Interviewer: How does a binder cover a greasy patch while also satisfying the acidic side chains beside it? That is the problem at this site on an HTH cro/C1-type domain-containing protein.

The target sequence is: MKMFNPPHPGEIIADSLEELGLGIRDLARALNVAPSTVQRLVSCKAAVTPEMAIKLSQVLGSSPRLWLKLQETYSLDKAEKTVDISKLTPLFKSAHVSHT

The starting minibinder, 66 residues long, is: SERREILRLFARLIRAALRAAREARRAGDGARYKRWRRKWDRRMSWFESFADDEDLDWLERRLERQ

In silico complex, binder last:
Amino acid sequence: MKMFNPPHPGEIIADSLEELGLGIRDLARALNVAPSTVQRLVSCKAAVTPEMAIKLSQVLGSSPRLWLKLQETYSLDKAEKTVDISKLTPLFKSAHVSHT
Amino acid sequence: SERREILRLFARLIRAALRAAREARRAGDGARYKRWRRKWDRRMSWFESFADDEDLDWLERRLERQ
């Protein structure tokens, strides 16, 4: 499935904080991490790691896999727009590639 | 599935933005209305990034409920 403009998980986290009336330091305390860690996350400068996904699921809800899927979808979309594959040659020929 | 869980989360956020925009409009607060309308639009684009036509129909029905 191709995503059109998937959000960075940090956008959803920032949106949740605003809805709760909470700030960076409140979330950092709840997650037991430094405020700078949360700042980088809500500014979309840091990826959600598996450890962070577990913490986020406990503190903000949902599941660790939801948070990881959001990160995966964002990261893949960004990489597809920046990674140059024109110099890469497949080692395997698929039916779609070799017969078109 | 993670996809359905994501869509349900986004639907809740969309509904919250719609309610907030309606409240701002009733209060005559144009700045707050514009802010929540932009949030609604952004949250809709998040939903549409994961949704098929059935999911869009599902969302429409959910937004109509009171």

Designer: At the start, the binder's first helix lays Ile6, Leu9 and Phe10 against a patch formed by target Ile12, Leu66 and Leu70. Its second helix adds Trp46 and Phe50, while its Lys39 and Arg43 pair with target Asp15. None of these binders has been made or assayed, so every structure and binding effect is a prediction.

Interviewer: What happens when the binder takes Glu2→Arg, Trp46→Tyr and Ser49→Asp?

Designer: That is predicted to impair binding severely, so the starting design remains the current lead. In it, Glu2 lies against target Arg65 and Lys69, Trp46 covers target Pro7 and Ile12, and Ser49 hydrogen-bonds to the backbone of target Asn5. The variant cannot be placed reliably, leaving charge repulsion and lost packing as guesses.

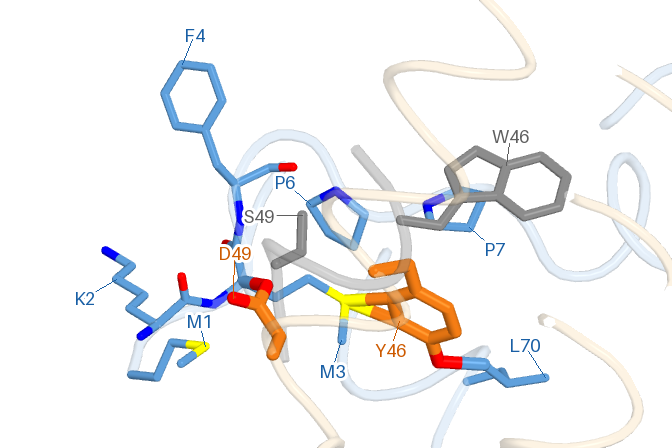
Binder Trp46→Tyr and Ser49→Asp, with old side chains gray, new ones orange, and target residues, including Phe4, Pro6 and Pro7, blue. These views use one predicted model apiece and draw its polar contacts as dashes; only those that persist from model to model count as bonds in the text.

Interviewer: And Phe50→Tyr, in the second helix?

Designer: It is predicted to improve binding greatly, and this variant becomes the current lead. Phenylalanine rests on target Pro6 and Thr73, whereas tyrosine rests on target Leu70 and Thr73 and hydrogen-bonds to the latter. The hydroxyl plausibly adds a polar anchor while preserving aromatic packing. Elsewhere, binder Arg42 gains salt bridges to target Asp15 and Glu18, and binder Ser49 loses its hydrogen bond.

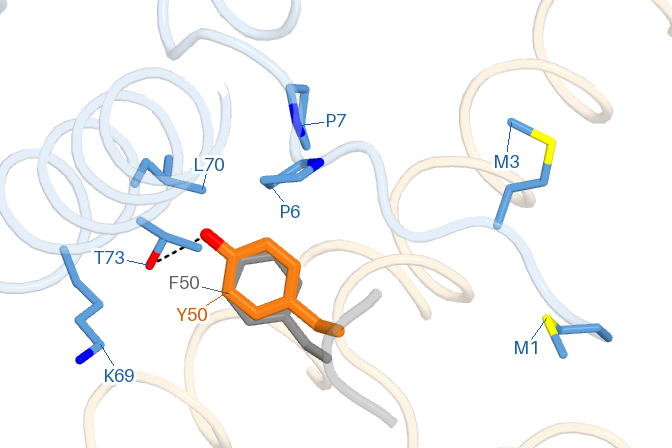
Binder Phe50→Tyr with target Pro6, Leu70 and Thr73.

Interviewer: What about Arg43→Lys on the same helix?

Designer: This mutation is predicted to impair binding sharply. The current lead's arginine bridges target Asp15 and Glu19, but lysine keeps only Asp15, and binder Arg42 loses its bridges too. Arginine's broad charged group probably spans neighbouring acids better. A new pairing of binder Arg12 with target Glu19 does not compensate.

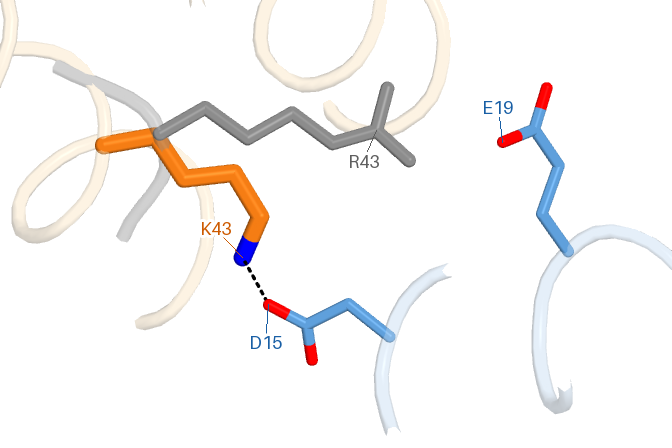
Binder Arg43→Lys with target Asp15 and Glu19.

Interviewer: How do Phe10→Ile, Trp46→Met and Leu56→Glu fare?

Designer: Together they are predicted to impair binding greatly. Ile10 only grazes target Ile12, where phenylalanine packs, and Met46 lacks tryptophan's contact with target Asp15. Binder position 56 has no stable partner either way. Lost aromatic surface is a likely cause, though no mutation is isolated.

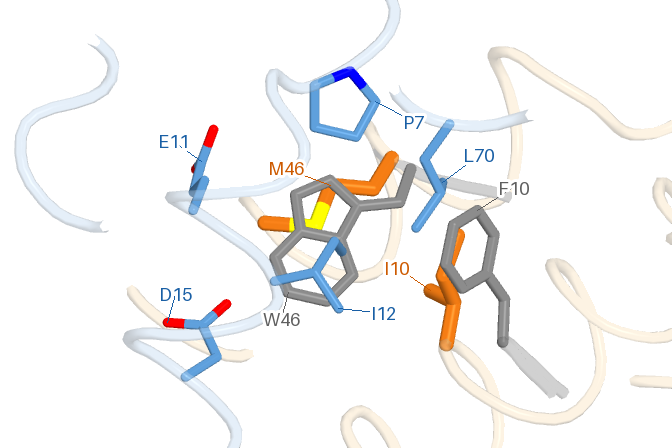
Binder Trp46→Met and Phe10→Ile with target Pro7, Ile12 and Asp15.

Interviewer: And Trp36→Asn, Arg43→His and Asp53→Trp?

Designer: The set is predicted to impair binding heavily. Asn36 gives up tryptophan's packing against target Glu19, and His43 offers a hydrogen bond to target Asp15 in place of arginine's salt bridges. Binder position 53 stays unengaged. Histidine is shorter and mostly neutral, which may suit these acids poorly.

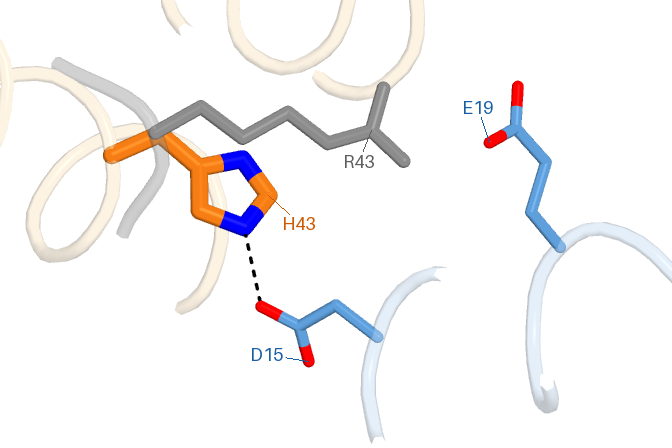
Binder Arg43→His with target Asp15 and Glu19.

Interviewer: What comes of Ile6→Gln, Leu9→Phe and Tyr50→Arg?

Designer: They are predicted to impair binding severely, and no dependable bound arrangement emerges. In the current lead, Ile6 and Leu9 meet target Leu66, while Ile6 and Tyr50 meet target Leu70. Polar glutamine and charged arginine may be poor covers for those leucines.

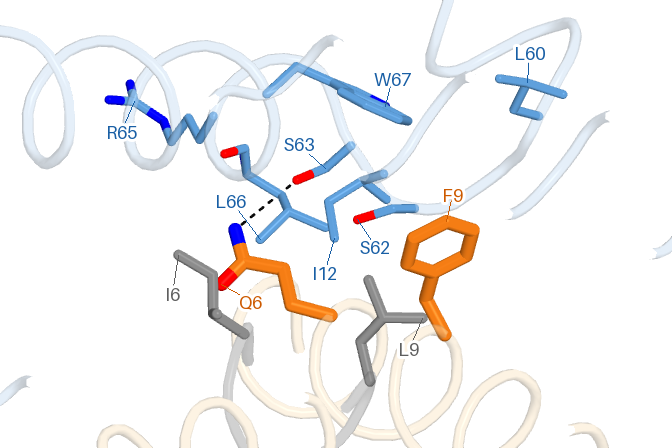
Binder Leu9→Phe and Ile6→Gln with target Ile12, Ser62 and Leu66.

Interviewer: Suppose the mutations are Trp40→Phe, Arg42→Lys and Tyr50→Phe?

Designer: That combination is predicted to impair binding. Phe50 still touches target Leu70 and Thr73 but cannot make the hydrogen bond, and Lys42 holds target Asp15 while releasing Glu18. Either loss could matter. Binder position 40 has no lasting target contact before or after.

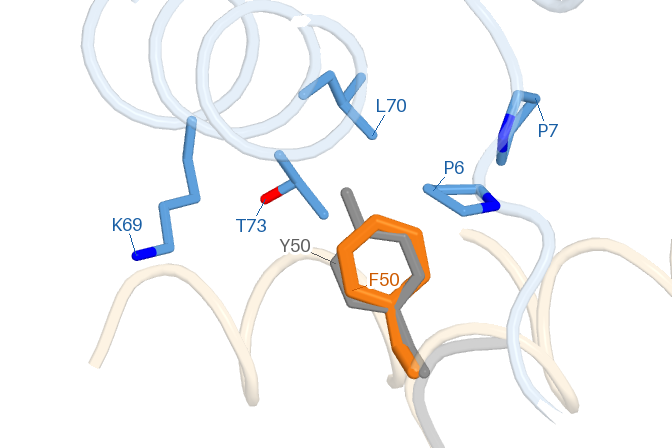
Binder Tyr50→Phe with target Pro6, Leu70 and Thr73.

Interviewer: What about Glu5→Met, Leu9→Gly and Phe10→Tyr, all in the first helix?

Designer: These are predicted to impair binding greatly. The current lead's Glu5 hydrogen-bonds to target Ser63, and its Leu9 and Phe10 cover target Leu66 and Ile12. Methionine cannot replace that bond well, and glycine removes packing and can loosen a helix, but without a trustworthy pose these explanations are tentative.

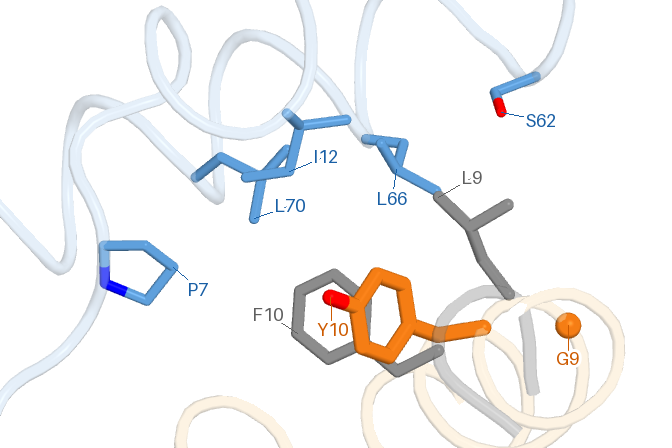
Binder Phe10→Tyr and Leu9→Gly, overlaid on the earlier design's pose, with target Ile12, Leu66 and Leu70.

Interviewer: And Glu2→Lys, Lys39→Ile and Asp53→Phe?

Designer: They are predicted to impair binding by a wide margin. Lys2 keeps contact with target Lys69 but loses Arg65. Ile39 touches target Glu18 without lysine's salt bridges to it and Asp15, and binder position 53 remains unengaged. Poorer charge matching seems likely, and binder Tyr50 also loses its hydrogen bond.

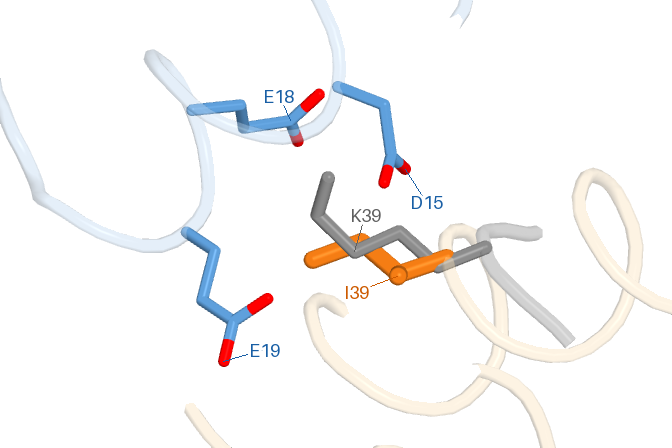
Binder Lys39→Ile with target Asp15, Glu18 and Glu19.

Interviewer: What do Leu9→Met, Ser49→Ala and Tyr50→Phe do?

Designer: They are predicted to impair binding strongly. The binder shifts: its residue 9 moves from target Leu66 to Trp67, its residue 49 from target Asn5 to Met3, and its residue 50 leaves target Thr73. The missing hydroxyls may help set its position, though the methionine could also contribute.

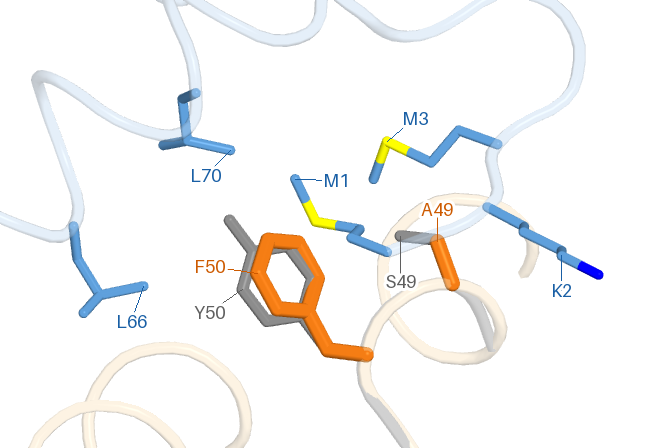
Binder Tyr50→Phe and Ser49→Ala with target Met1, Met3 and Leu70, the old binder overlaid on the new pose.

Interviewer: How about Leu9→Phe alone?

Designer: It is predicted to impair binding. Leucine contacts target Leu66, and phenylalanine keeps that while adding target Ile12 and Ser62. The contacts do not explain the result, a reminder that touching more need not mean fitting better.

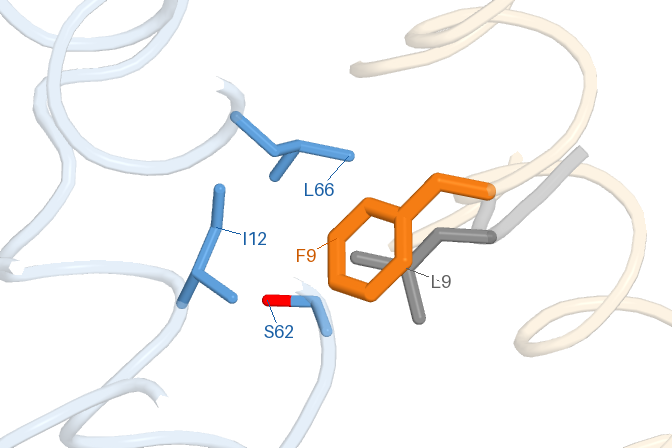
Binder Leu9→Phe with target Ile12, Ser62 and Leu66.

Interviewer: And Glu5→Thr, Phe10→Leu and Trp46→Tyr?

Designer: This set is predicted to impair binding severely, leaving the binder's placement uncertain. Each replacement is smaller, so Glu5's reach to target Ser63 and the cover that Phe10 and Trp46 give target Ile12 may all suffer.

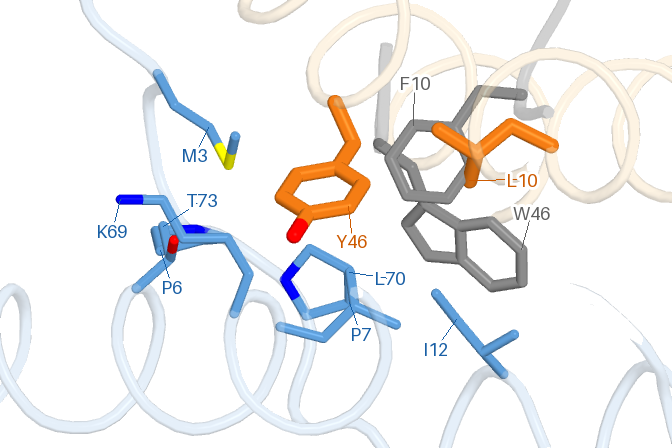
Binder Trp46→Tyr and Phe10→Leu with target Pro7, Ile12 and Leu70.

Interviewer: What follows from Glu2→Tyr, Lys39→Tyr and Arg43→His?

Designer: Those mutations are predicted to impair binding greatly, with no convincing complex to inspect. They remove the binder's negative charge beside target Arg65 and Lys69 and positive charges facing target Asp15, Glu18 and Glu19. Lost electrostatic pairing is a reasonable inference.

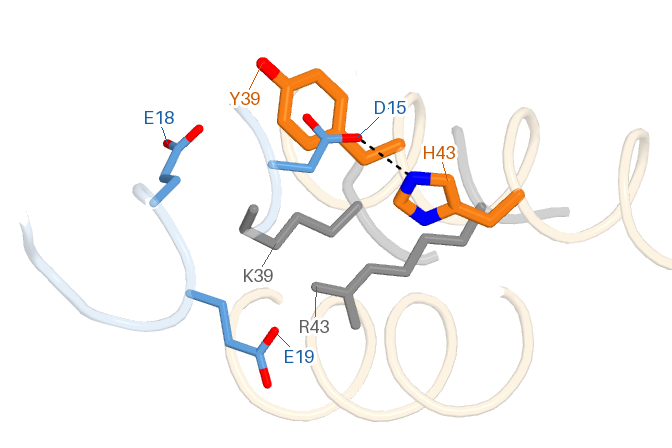
Binder Lys39→Tyr and Arg43→His with target Asp15, Glu18 and Glu19.

Interviewer: What about Tyr50→Ser alone?

Designer: It is predicted to impair binding sharply. Serine touches target Met3 instead of Leu70 and Thr73, the pose moves, and binder Phe10 leaves target Ile12. A hydroxyl apparently needs the ring here, to supply both reach and packing.

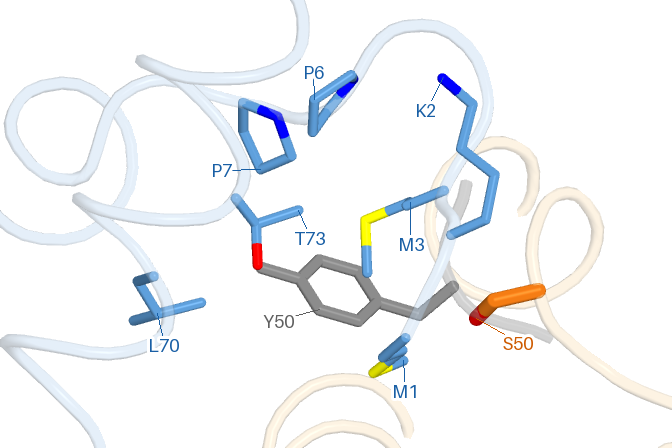
Binder Tyr50→Ser with target Met3, Leu70 and Thr73.

Interviewer: And Glu5→Tyr, Lys39→Tyr and Tyr50→Ile?

Designer: Together they are predicted to impair binding heavily. They replace side chains that hydrogen-bond to target Ser63 and Thr73 and pair with target Asp15 and Glu18. Losing those anchors could be responsible, but the new geometry is too uncertain to tell.

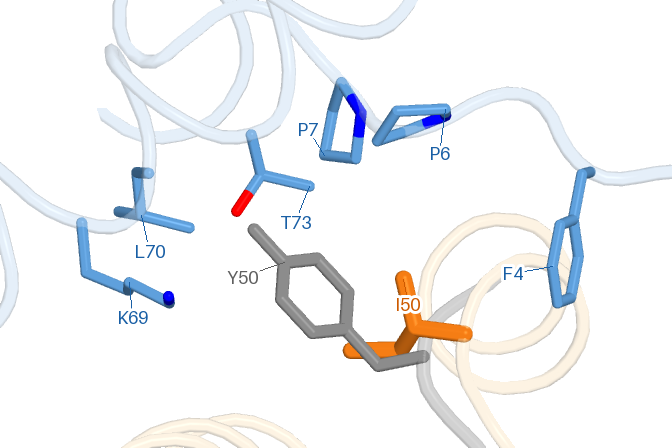
Binder Tyr50→Ile, overlaid on the earlier design's pose, with target Pro6, Leu70 and Thr73.

Interviewer: How do Arg35→Tyr, Trp40→Phe and Leu56→Glu fare?

Designer: They are predicted to improve binding, and join Tyr50 in the current lead. None of the old side chains holds a steady target contact. Now Tyr35, in the second helix, leans on and hydrogen-bonds to target Glu18, while Glu56, in the third, forms a salt bridge with target Lys2. Binder Phe40 stays unengaged, and binder Lys39 loses its bridge to target Glu18. A wider interface may explain the gain, but no mutation can claim it alone: Phe40 and Glu56 each also appear in an earlier, less favorable variant.

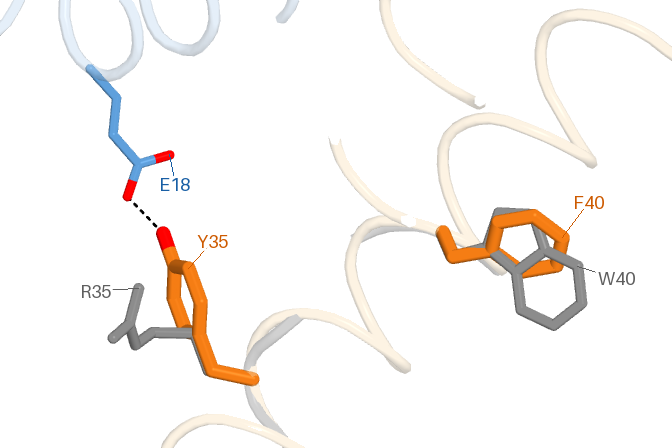
Binder Arg35→Tyr and Trp40→Phe with target Glu18, the old binder overlaid on the new pose.

Interviewer: What about Arg8→Leu, Ala20→Gly and Arg37→Met?

Designer: This variant is predicted to impair binding, so the current lead stands. None of these positions steadily touches the target before or after, yet binder Glu2 loses its bridge to target Arg65, and binder Leu9 leaves target Leu66. The effect seems indirect, perhaps through glycine loosening the first helix.

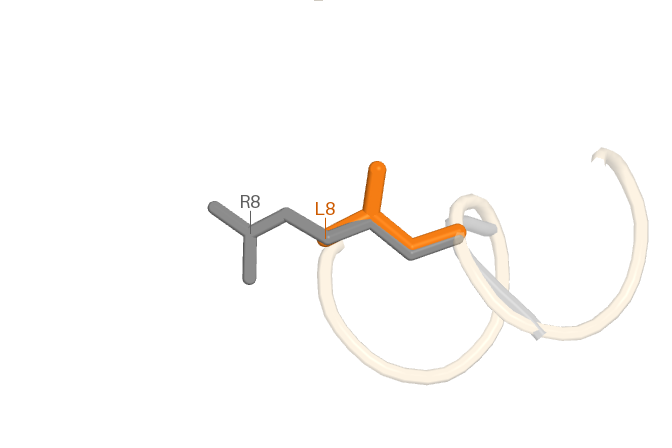
Binder Arg8→Leu, with no target residue near enough to be drawn.

Interviewer: Which design comes out best overall?

Designer: The one carrying Arg35→Tyr, Trp40→Phe, Phe50→Tyr and Leu56→Glu. That combination is predicted to improve binding greatly over the start, with a confidently modelled interface.

Its sequence is: SERREILRLFARLIRAALRAAREARRAGDGARYKYWRRKFDRRMSWFESYADDEDEDWLERRLERQ

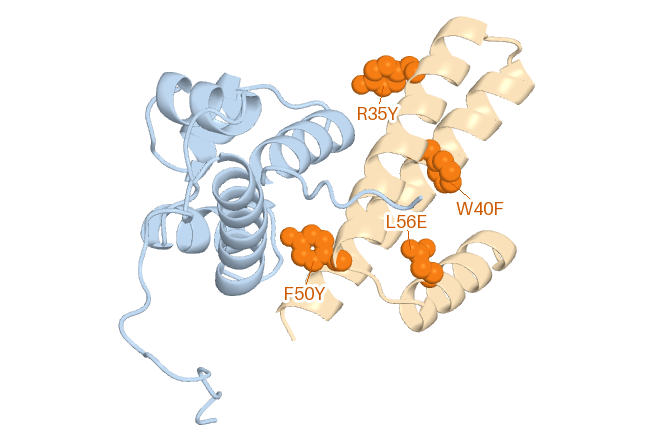
The whole final complex, with the target pale blue, the binder pale orange, and side chains that differ from the start as orange spheres.

Interviewer: So what does this target want from a binder?

Designer: The predictions favor a hydrophobic centre with matched polar edges. The binder's aliphatic Ile6 and Leu9 cover target Leu66, and its aromatic Phe10 and Trp46 cover target Pro7 and Ile12. Binder position 50 does best as tyrosine, whose ring carries a hydroxyl to target Thr73.

Along the acidic helix, they favor binder Lys39 and Arg43 at target Asp15, binder Arg42 at target Glu11, and binder Arg12 at target Glu19, with binder Tyr35 and Trp36 against target Glu18. At the edges, binder Glu2, Glu5 and Glu56 meet target Arg65, Ser63 and Lys2, respectively.

The firmest evidence concerns binder Leu9, Arg43 and Tyr50, where single mutations isolate the effect; the rest depends on grouped mutations and modelled contacts. The predictions argue against shrinking the central aromatics, removing or reversing paired charges, and putting glycine in the first helix. They also disfavor seemingly mild substitutions in the binder: phenylalanine at 9 or 50, and lysine at 43.